Variants of a helical minibinder against Streptococcus gallolyticus YwqN

The target was YwqN, an NAD(P)H-dependent, FMN-containing oxidoreductase from Streptococcus gallolyticus. The site was a largely helical surface bordered by loops, with both nonpolar and acidic side chains.

Target sequence: MTKKIVVLTGSPHKPGTSEILADYFIKGAKEVGHDVSRFDAGHSKVEFLQVDEHLNGIIPQDELDTFFPNILDADLLVFVSPLYYYGFTAQLKAVIDRFYPYNHYLKDKDVMLLATGYGSKADFQALVHYYESLSDYMRWHDKGQLLLNGTYLPSDVGERANDAYQMGKTYGL

Starting 63-residue binder sequence: SLIETVKAMIKTLLKMIAAVNRAPEKDPGSEEPDKAFRELFSMWRELSELYKELKAQDDDNDN

Backbone model:
């Protein structure tokens, strides 16, 4: 069954190690016929969430605003980021904050996490806790996490890129 | 222009969706916000297809 997938990438760097994971995931997902849209938060102009005096979200007219209907329509949201200071990049976090005005209609989706980091596996602890806490609040269904430590250069991703490809290829089967 | 008008209509639909998201579910007919959401989203899908077609025509004219 064809699923709608949105891939949100946060790396401000090109070429980036996390971008390779996104590329492989998308290849796998498209091969099985899924509808995949991608938003590059790392290289797009995304306004920070603004909130008025009544705590209502203010919706700016930017690149994210014209893309956001795809996020609302998605069956699966894939968060792709390098570790910057033990978390998502600020660029990807800005996108996540923009969920605020629509949060009721973003509940109950499938989600995945693809992350790269220079150091050890332990460096992902805070990111995974954030991702799992957010998922619990949103009632999201975690469909997988790929956490690649020991990655500095794109070549360091190596054969583990195939794990991202398989995640895309097997989703929704 | 027509492409800018359609883009503005999509923006308006997003604002309406955000308003529906904030609607209190105090009334016995609490299904009204979800019904409104589905109708607004359906309109968004139609306008999104039109926007894509107009954008493609505009890009062709810039050849």
């Amino acid at each position: 069954m064809t699923k709608k997938i949105v891939v949100l990438t946060g790396s401000p760097h090109k070429p980036g190690t996390s971008e390779i994971l996104a590329d492989y995931f998308i290849k796998g997902a498209k091969e099985v016929g899924h509808d995949v849209s991608r938003f590059d938060a790392g290289h797009s102009k995304v306004e920070f969430l603004q909130v008025d005096e009544h705590l209502n979200g203010i919706i700016p007219q930017d690149e994210l605003d014209t893309f956001f209907p795809n996020i609302l329509d998605a069956d699966l949201l894939v968060f792709v980021s390098p570790l910057y200071y033990y978390g998502f990049t600020a660029q990807l976090k800005a996108v996540i904050d923009r969920f605020y005005p629509y949060n009721h209609y973003l509940k109950d989706k499938d989600v995945m996490l693809l992350a790269t980091g220079y150091g050890s596996k332990a460096d992902f602890q805070a990111l995974v806790h954030y991702y799992e806490s957010l998922s619990d609040y949103m009632r999201w269904h975690d469909k997988g996490q790929l956490l690649l430590n020991g990655t500095y250069l794109p070549s360091d991703v190596g054969e583990r890129a195939n794990d991202a490809y398989q995640m895309g290829k097997t989703y929704g089967l | 222009s027509l492409i800018e008008t359609v883009k503005a209509m999509i923006k308006t639909l997003l604002k309406m969706i955000a308003a529906v998201n904030r609607a209190p579910e105090k009334d016995p007919g609490s299904e009204e916000p979800d019904k409104a959401f589905r109708e607004l989203f359906s309109m968004w899908r139609e306008l999104s297809e039109l926007y894509k077609e107009l954008k493609a025509q505009d890009d062709d004219n810039d050849n």

All structures and changes in binding described here came from a computational assessment of predicted complexes, and none was measured. Each mutant was compared with the parent sequence, meaning the best design up to that point.

The first mutant carried leucine in place of Arg22, a residue in binder helix 1 that lay against target Asn56 and hydrogen-bonded to it. Our model estimated that the mutation left binding about the same, and the parent sequence was kept. Leu22 could not be placed reliably, but the result suggested that the hydrogen bond, which a leucine side chain cannot make, contributed little.

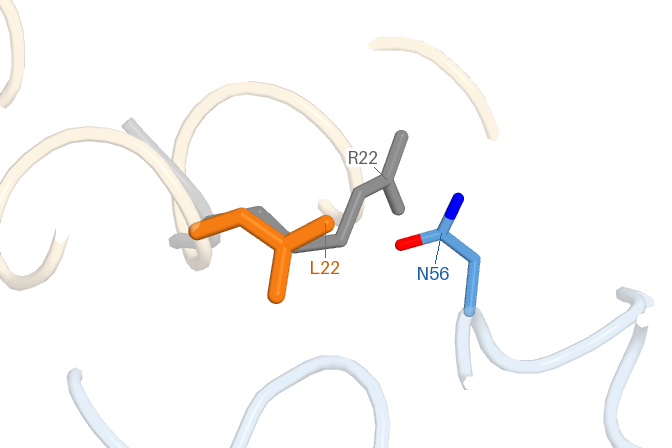
Leucine in place of binder Arg22, with the old side chain in gray, the new one in orange and target Asn56 in blue. Here and below, any dashes link polar atoms that lie close in one sampled model; some don't hold up in repeat predictions, and the text doesn't count them.

Isoleucine was tried in place of Glu25, a helix 1 residue with no consistent target contact. With isoleucine present, the target was predicted to be engaged about as well as by the parent sequence, which was retained. Ile25 likewise found no stable partner, probably explaining the neutral result, although binder Ala18 lost its contact with target Pro101.

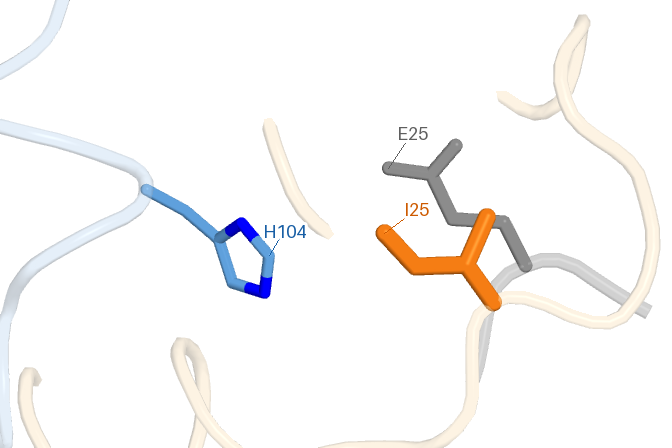
Isoleucine in place of binder Glu25, shown with target His104.

Another mutant had tryptophan in place of Leu14, which rested on target Asp65, Pro69 and Tyr102 from helix 1. The mutation was predicted to compromise affinity and was dropped. No dependable arrangement emerged for Trp14. Its indole ring may have been too large for a space that accommodated leucine.

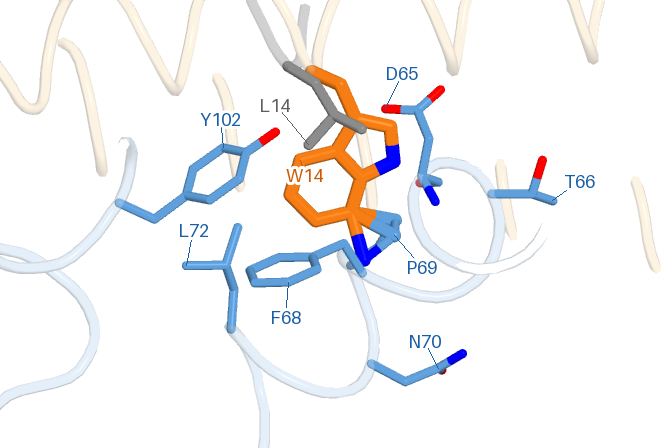
Tryptophan in place of binder Leu14, with target residues including Asp65, Phe68, Pro69 and Tyr102.

Alanine was put in place of Lys7, a helix 1 residue that leaned on target Thr66. This variant's predicted affinity increased, and it became the parent sequence. The binder shifted, and the backbone of Ala7 hydrogen-bonded to target Gln61. Binder Leu14 reached target Ile59, binder Phe41 reached Pro69, and binder Trp44 gained a hydrogen bond to the Asp65 backbone. In exchange, binder Lys11 lost its packing with target Gln61, as did Ala18 with Pro101 and Tyr102. Removing the long lysine may have allowed a better overall fit.

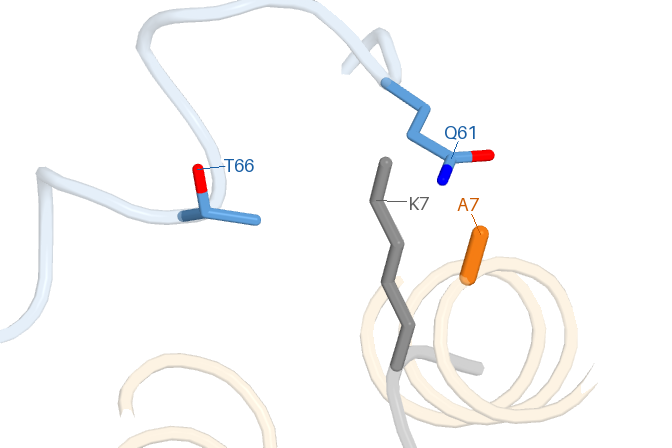
Alanine in place of binder Lys7, with target Gln61 and Thr66.

In binder helix 2, arginine was introduced in place of Trp44, which covered target Phe68, Pro69, Leu72 and Tyr102 and hydrogen-bonded to the Asp65 backbone. This mutant was predicted to bind far worse and was discarded. The position of Arg44 was uncertain, but a charged group would plausibly be costly to bury against this mostly nonpolar patch.

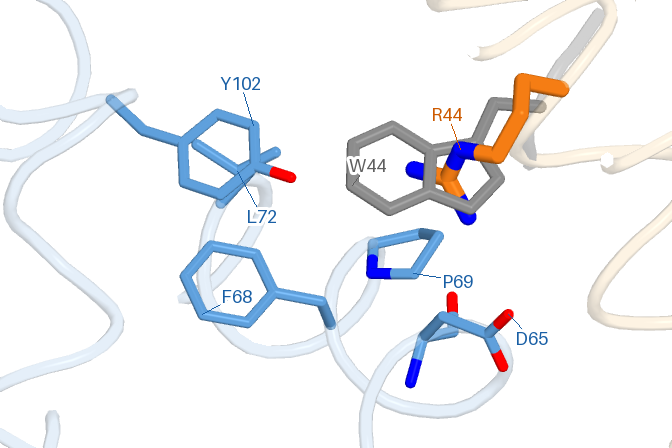
Arginine in place of binder Trp44, overlaid on the earlier pose, with target Asp65, Phe68, Pro69, Leu72 and Tyr102.

The next mutant had leucine in place of Ile17, a helix 1 residue that only grazed target Tyr102. The model estimated that this diminished binding, so isoleucine stayed. Leu17 had no reliable placement, and the slight original contact did not explain why so conservative an exchange mattered.

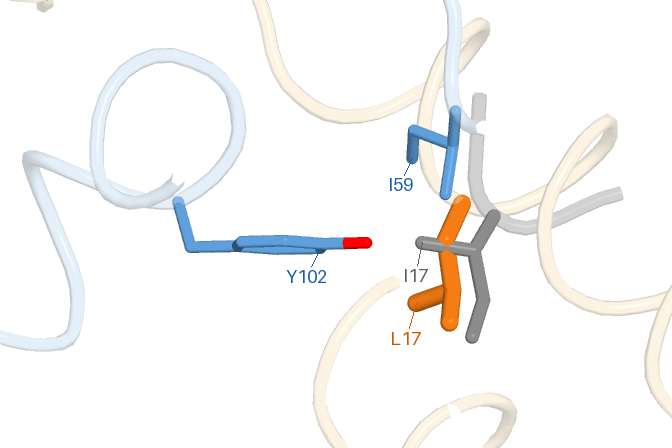
Leucine in place of binder Ile17, with target Ile59 and Tyr102.

Methionine was tested in place of Asp34, which hydrogen-bonded from helix 2 to target Tyr105. With methionine there, modelled engagement of the target was poorer than for the parent sequence, and the mutation was set aside. The new geometry was unresolved. Loss of the carboxylate, a good hydrogen-bond acceptor, was one possible cause.

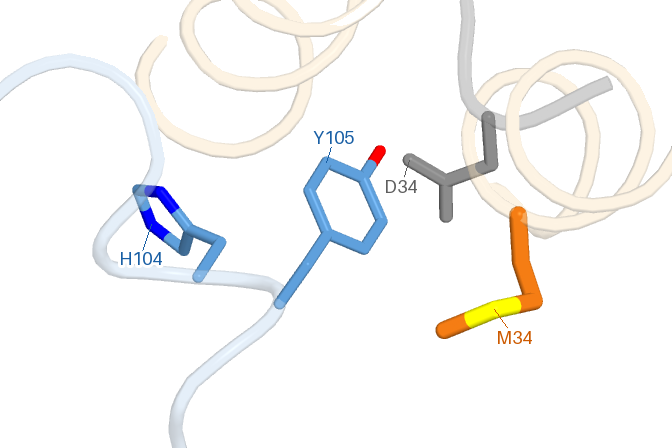
Methionine in place of binder Asp34, with target His104 and Tyr105.

Asparagine was then placed at binder position 22, in place of the arginine that now only packed against target Asn56. The mutation was computed to weaken affinity and was not kept. Yet Asn22 hydrogen-bonded to Asn56, binder Leu14 gained contact with target Tyr102, and binder Asn21 with Pro101 and Tyr102. These gains did not account for the decline, although they agreed with the leucine mutant in suggesting that a hydrogen bond to Asn56 was worth little.

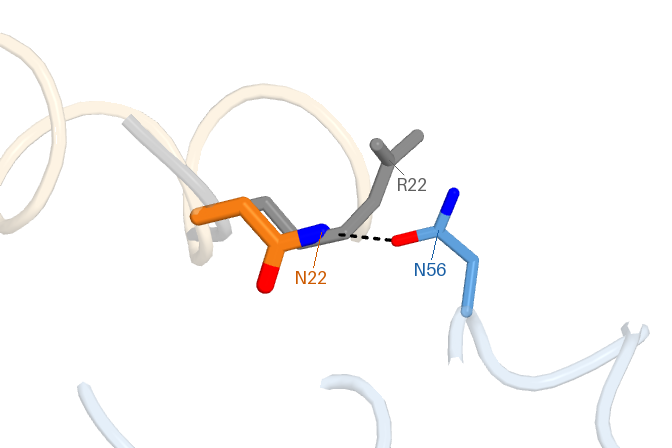
Asparagine in place of binder Arg22, with the old binder overlaid on the new pose beside target Asn56.

Methionine was examined in place of Tyr51, a helix 2 residue lying against target Thr66. The variant's predicted affinity decreased sharply, and tyrosine was retained. Met51 could not be located with confidence. A flat, rigid ring may have supported this end of the interface in a way that a flexible chain could not.

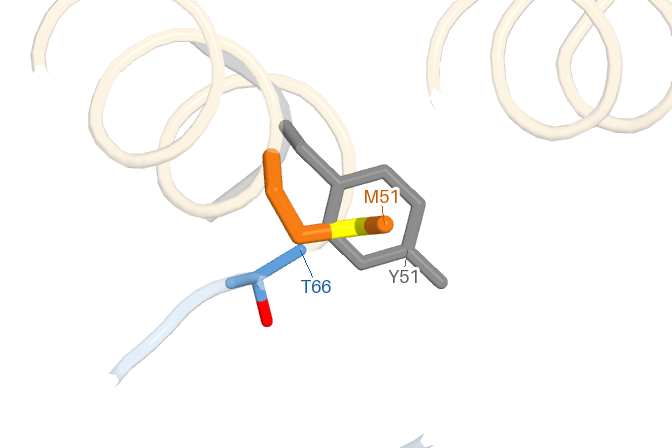
Methionine in place of binder Tyr51, overlaid on the earlier pose, with target Thr66.

Alanine was introduced in place of Trp44, the binder residue that spanned target Phe68, Pro69, Leu72 and Tyr102 and bonded to the Asp65 backbone. This mutant was predicted to bind better and became the parent sequence, now carrying Ala7 and Ala44. Ala44 touched only Pro69, and the binder shifted again. Its Ile10 settled on target Thr66 and Pro69 and its Lys11 on Ile59, while Ala7 lost its bond to target Gln61, Leu14 left Ile59 and Phe41 left Pro69. A small side chain probably let the helices settle differently, an option that the long, charged arginine would not have offered.

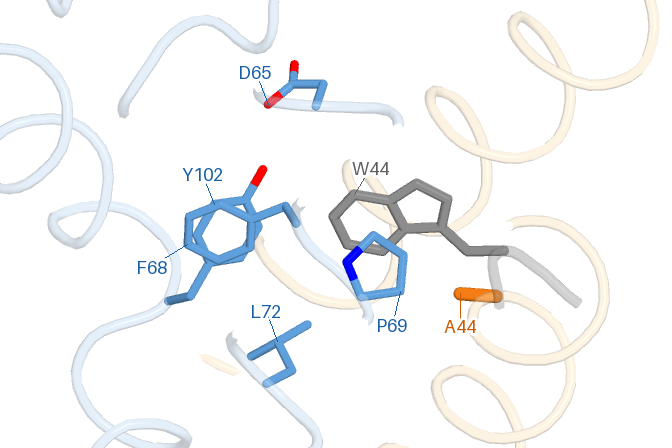
Alanine in place of binder Trp44, with target Asp65, Phe68, Pro69, Leu72 and Tyr102.

The following mutant carried tyrosine in place of Ile10, the helix 1 residue now resting on target Thr66 and Pro69. Our model estimated that binding was greatly diminished, and the mutation was dropped. No trustworthy pose was obtained for Tyr10. The ring may have been too bulky to fit against the target helix.

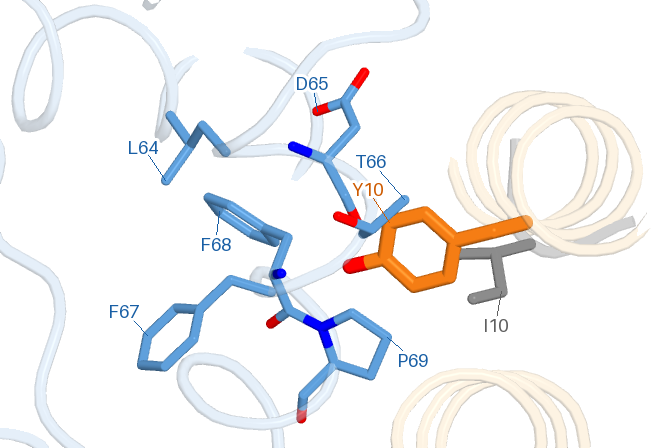
Tyrosine in place of binder Ile10, overlaid on the earlier pose, with target Leu64 through Pro69.

Phenylalanine was tried in place of binder Asp34, which in this parent sequence made only glancing contact with target His104 and Tyr105. With phenylalanine present, the target was predicted to be engaged far less well, so aspartate stayed. Phe34 made no lasting contact. Binder Asn21 lost its packing on target Pro101 and its hydrogen bonds to Asn103, although binder Lys11 gained a bond to the Ile59 backbone, and Leu14 and Ile17 reached target Pro69 and Leu72, respectively. Together with the methionine result, this suggested that larger nonpolar residues here unsettled the polar contacts around target Asn103 to Tyr105.

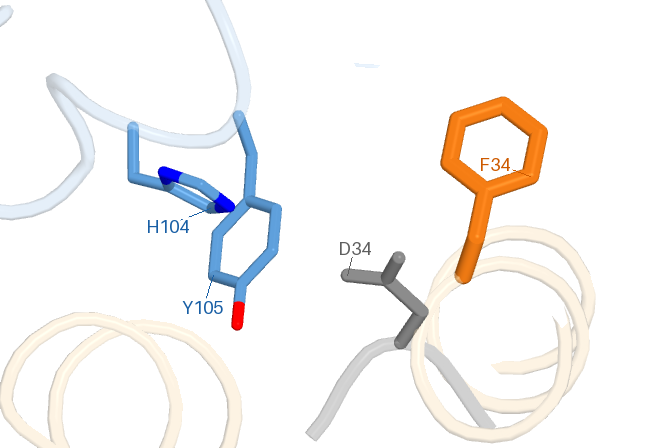
Phenylalanine in place of binder Asp34, with target His104 and Tyr105.

Leucine was put in place of Phe41, which sat on target Leu72 and Asp73 from helix 2. The mutation was predicted to boost affinity greatly and joined the two alanines in the parent sequence. Leu41 kept both contacts and added Pro69. Binder Ile17 gained packing with target Leu72 and Tyr102, and binder Arg45 with Pro69, while Asn21 lost contact with target Pro101. The smaller, branched side chain probably fitted the target helix better and let its neighbours approach.

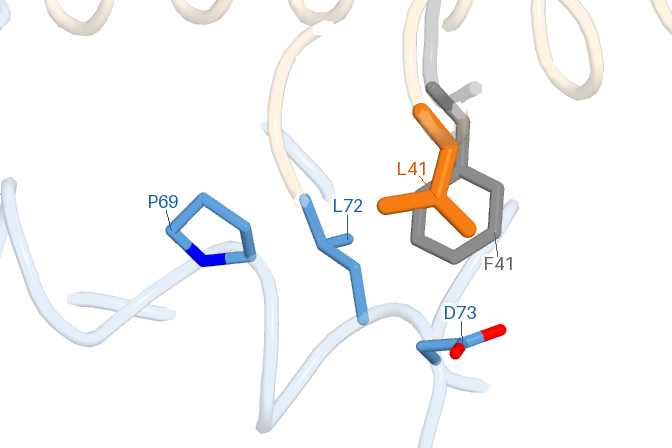
Leucine in place of binder Phe41, with target Pro69, Leu72 and Asp73.

At the same binder position, tyrosine was tested in place of Leu41, which touched target Pro69, Leu72 and Asp73. The variant's computed affinity fell steeply, and leucine was kept. Tyr41 contacted Leu72 and Asp73 and hydrogen-bonded to the latter, but neither it nor binder Arg45 packed against Pro69. Binder Pro33 and Asp34 also lost their hydrogen bonds to target Tyr105. As with phenylalanine, an aromatic ring seemed to hinder close seating, and the added hydrogen bond apparently did not compensate.

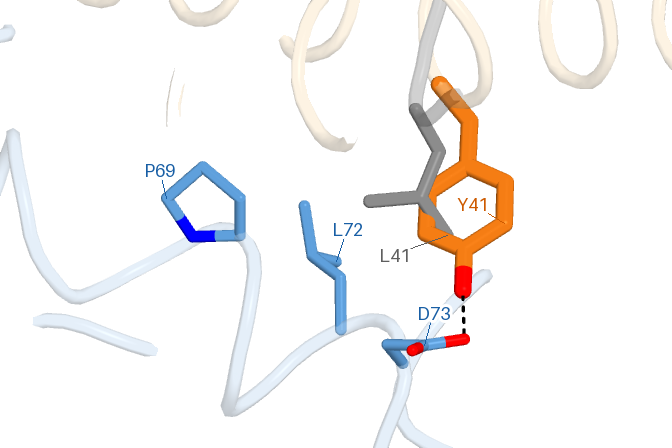
Tyrosine in place of binder Leu41, with target Pro69, Leu72 and Asp73.

Methionine was introduced in place of Lys15, a helix 1 residue in contact with target Ile59. This mutant was expected to bind about equally well, and the parent sequence was unchanged. Met15 made the same contact, suggesting that Ile59 was served by the nonpolar length of either side chain and had no need of the charge.

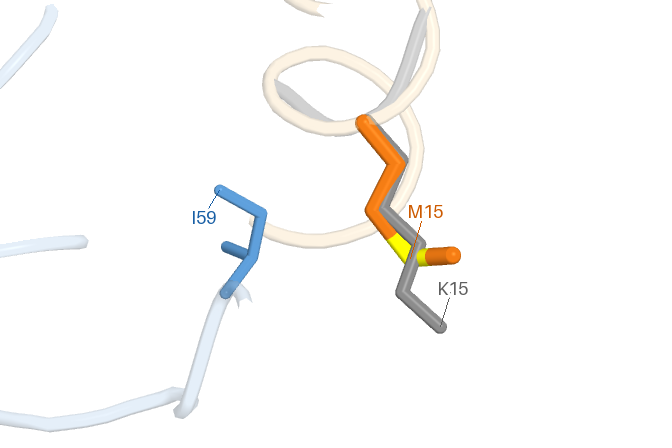
Methionine in place of binder Lys15, with target Ile59.

Glutamine was examined in place of binder Ile10, which packed against target Thr66 and Pro69. The model estimated that binding weakened, and isoleucine was retained. Gln10 merely brushed target Asp65, Thr66 and Pro69. Binder Ala7 gained contact with target Gln61, but binder Leu14 left Phe68, binder Ser48 left Pro69, and Arg45 lost its salt bridge to target Asp35. Taken with the tyrosine mutant, this pointed to a need for a compact, nonpolar side chain.

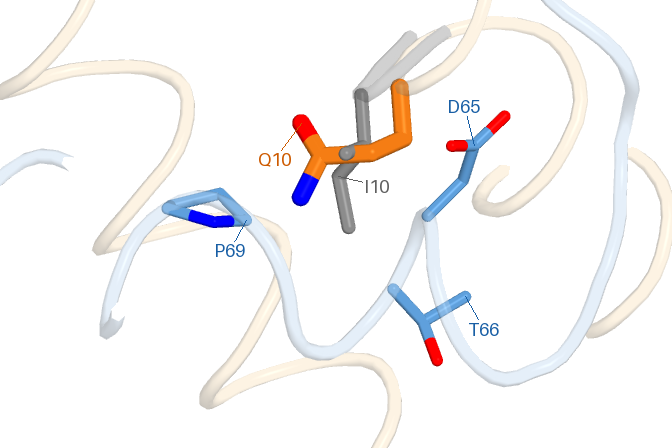
Glutamine in place of binder Ile10, with target Asp65, Thr66 and Pro69.

The best design overall carried alanine in place of Lys7, alanine in place of Trp44 and leucine in place of Phe41. It was predicted to bind far better than the starting sequence, and its interface was modelled with confidence.

Final binder sequence: SLIETVAAMIKTLLKMIAAVNRAPEKDPGSEEPDKAFRELLSMARELSELYKELKAQDDDNDN

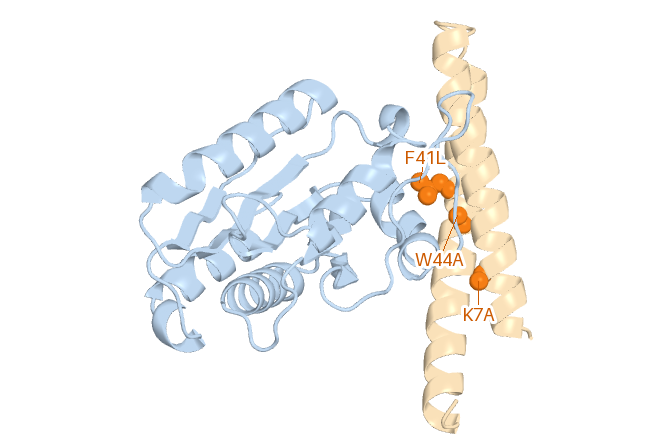
The final complex, with the target in pale blue, the binder in pale orange and the side chains that differ from the start as orange spheres.

Overall, the predictions favored compact nonpolar side chains against the target helix running from Asp65 to Asp73. Binder Ile10, Leu41 and Ala44 gathered around target Pro69, while binder Leu14 and Ile17 linked that helix to target Tyr102. Alanine was preferred to lysine at binder position 7, and tyrosine to methionine at position 51, against target Thr66. Polar contacts flanked this core. Binder Asn21 bonded to the target backbone at Pro101 and from Asn103 to Tyr105, binder Asp34 bonded to Tyr105, and binder Arg45 paired with Asp35 and Asp73, although Asn21 and Arg45 were never varied.

The predictions disfavored aromatic bulk at binder positions 10, 14 and 41, large residues at 44, glutamine at 10, leucine at 17, asparagine at 22 and large nonpolar residues at 34. The nonpolar replacements tried at 15, 22 and 25 made little difference. In these models, the close fit of both binder helices appeared to matter more than the size or added hydrogen bonding of any one side chain.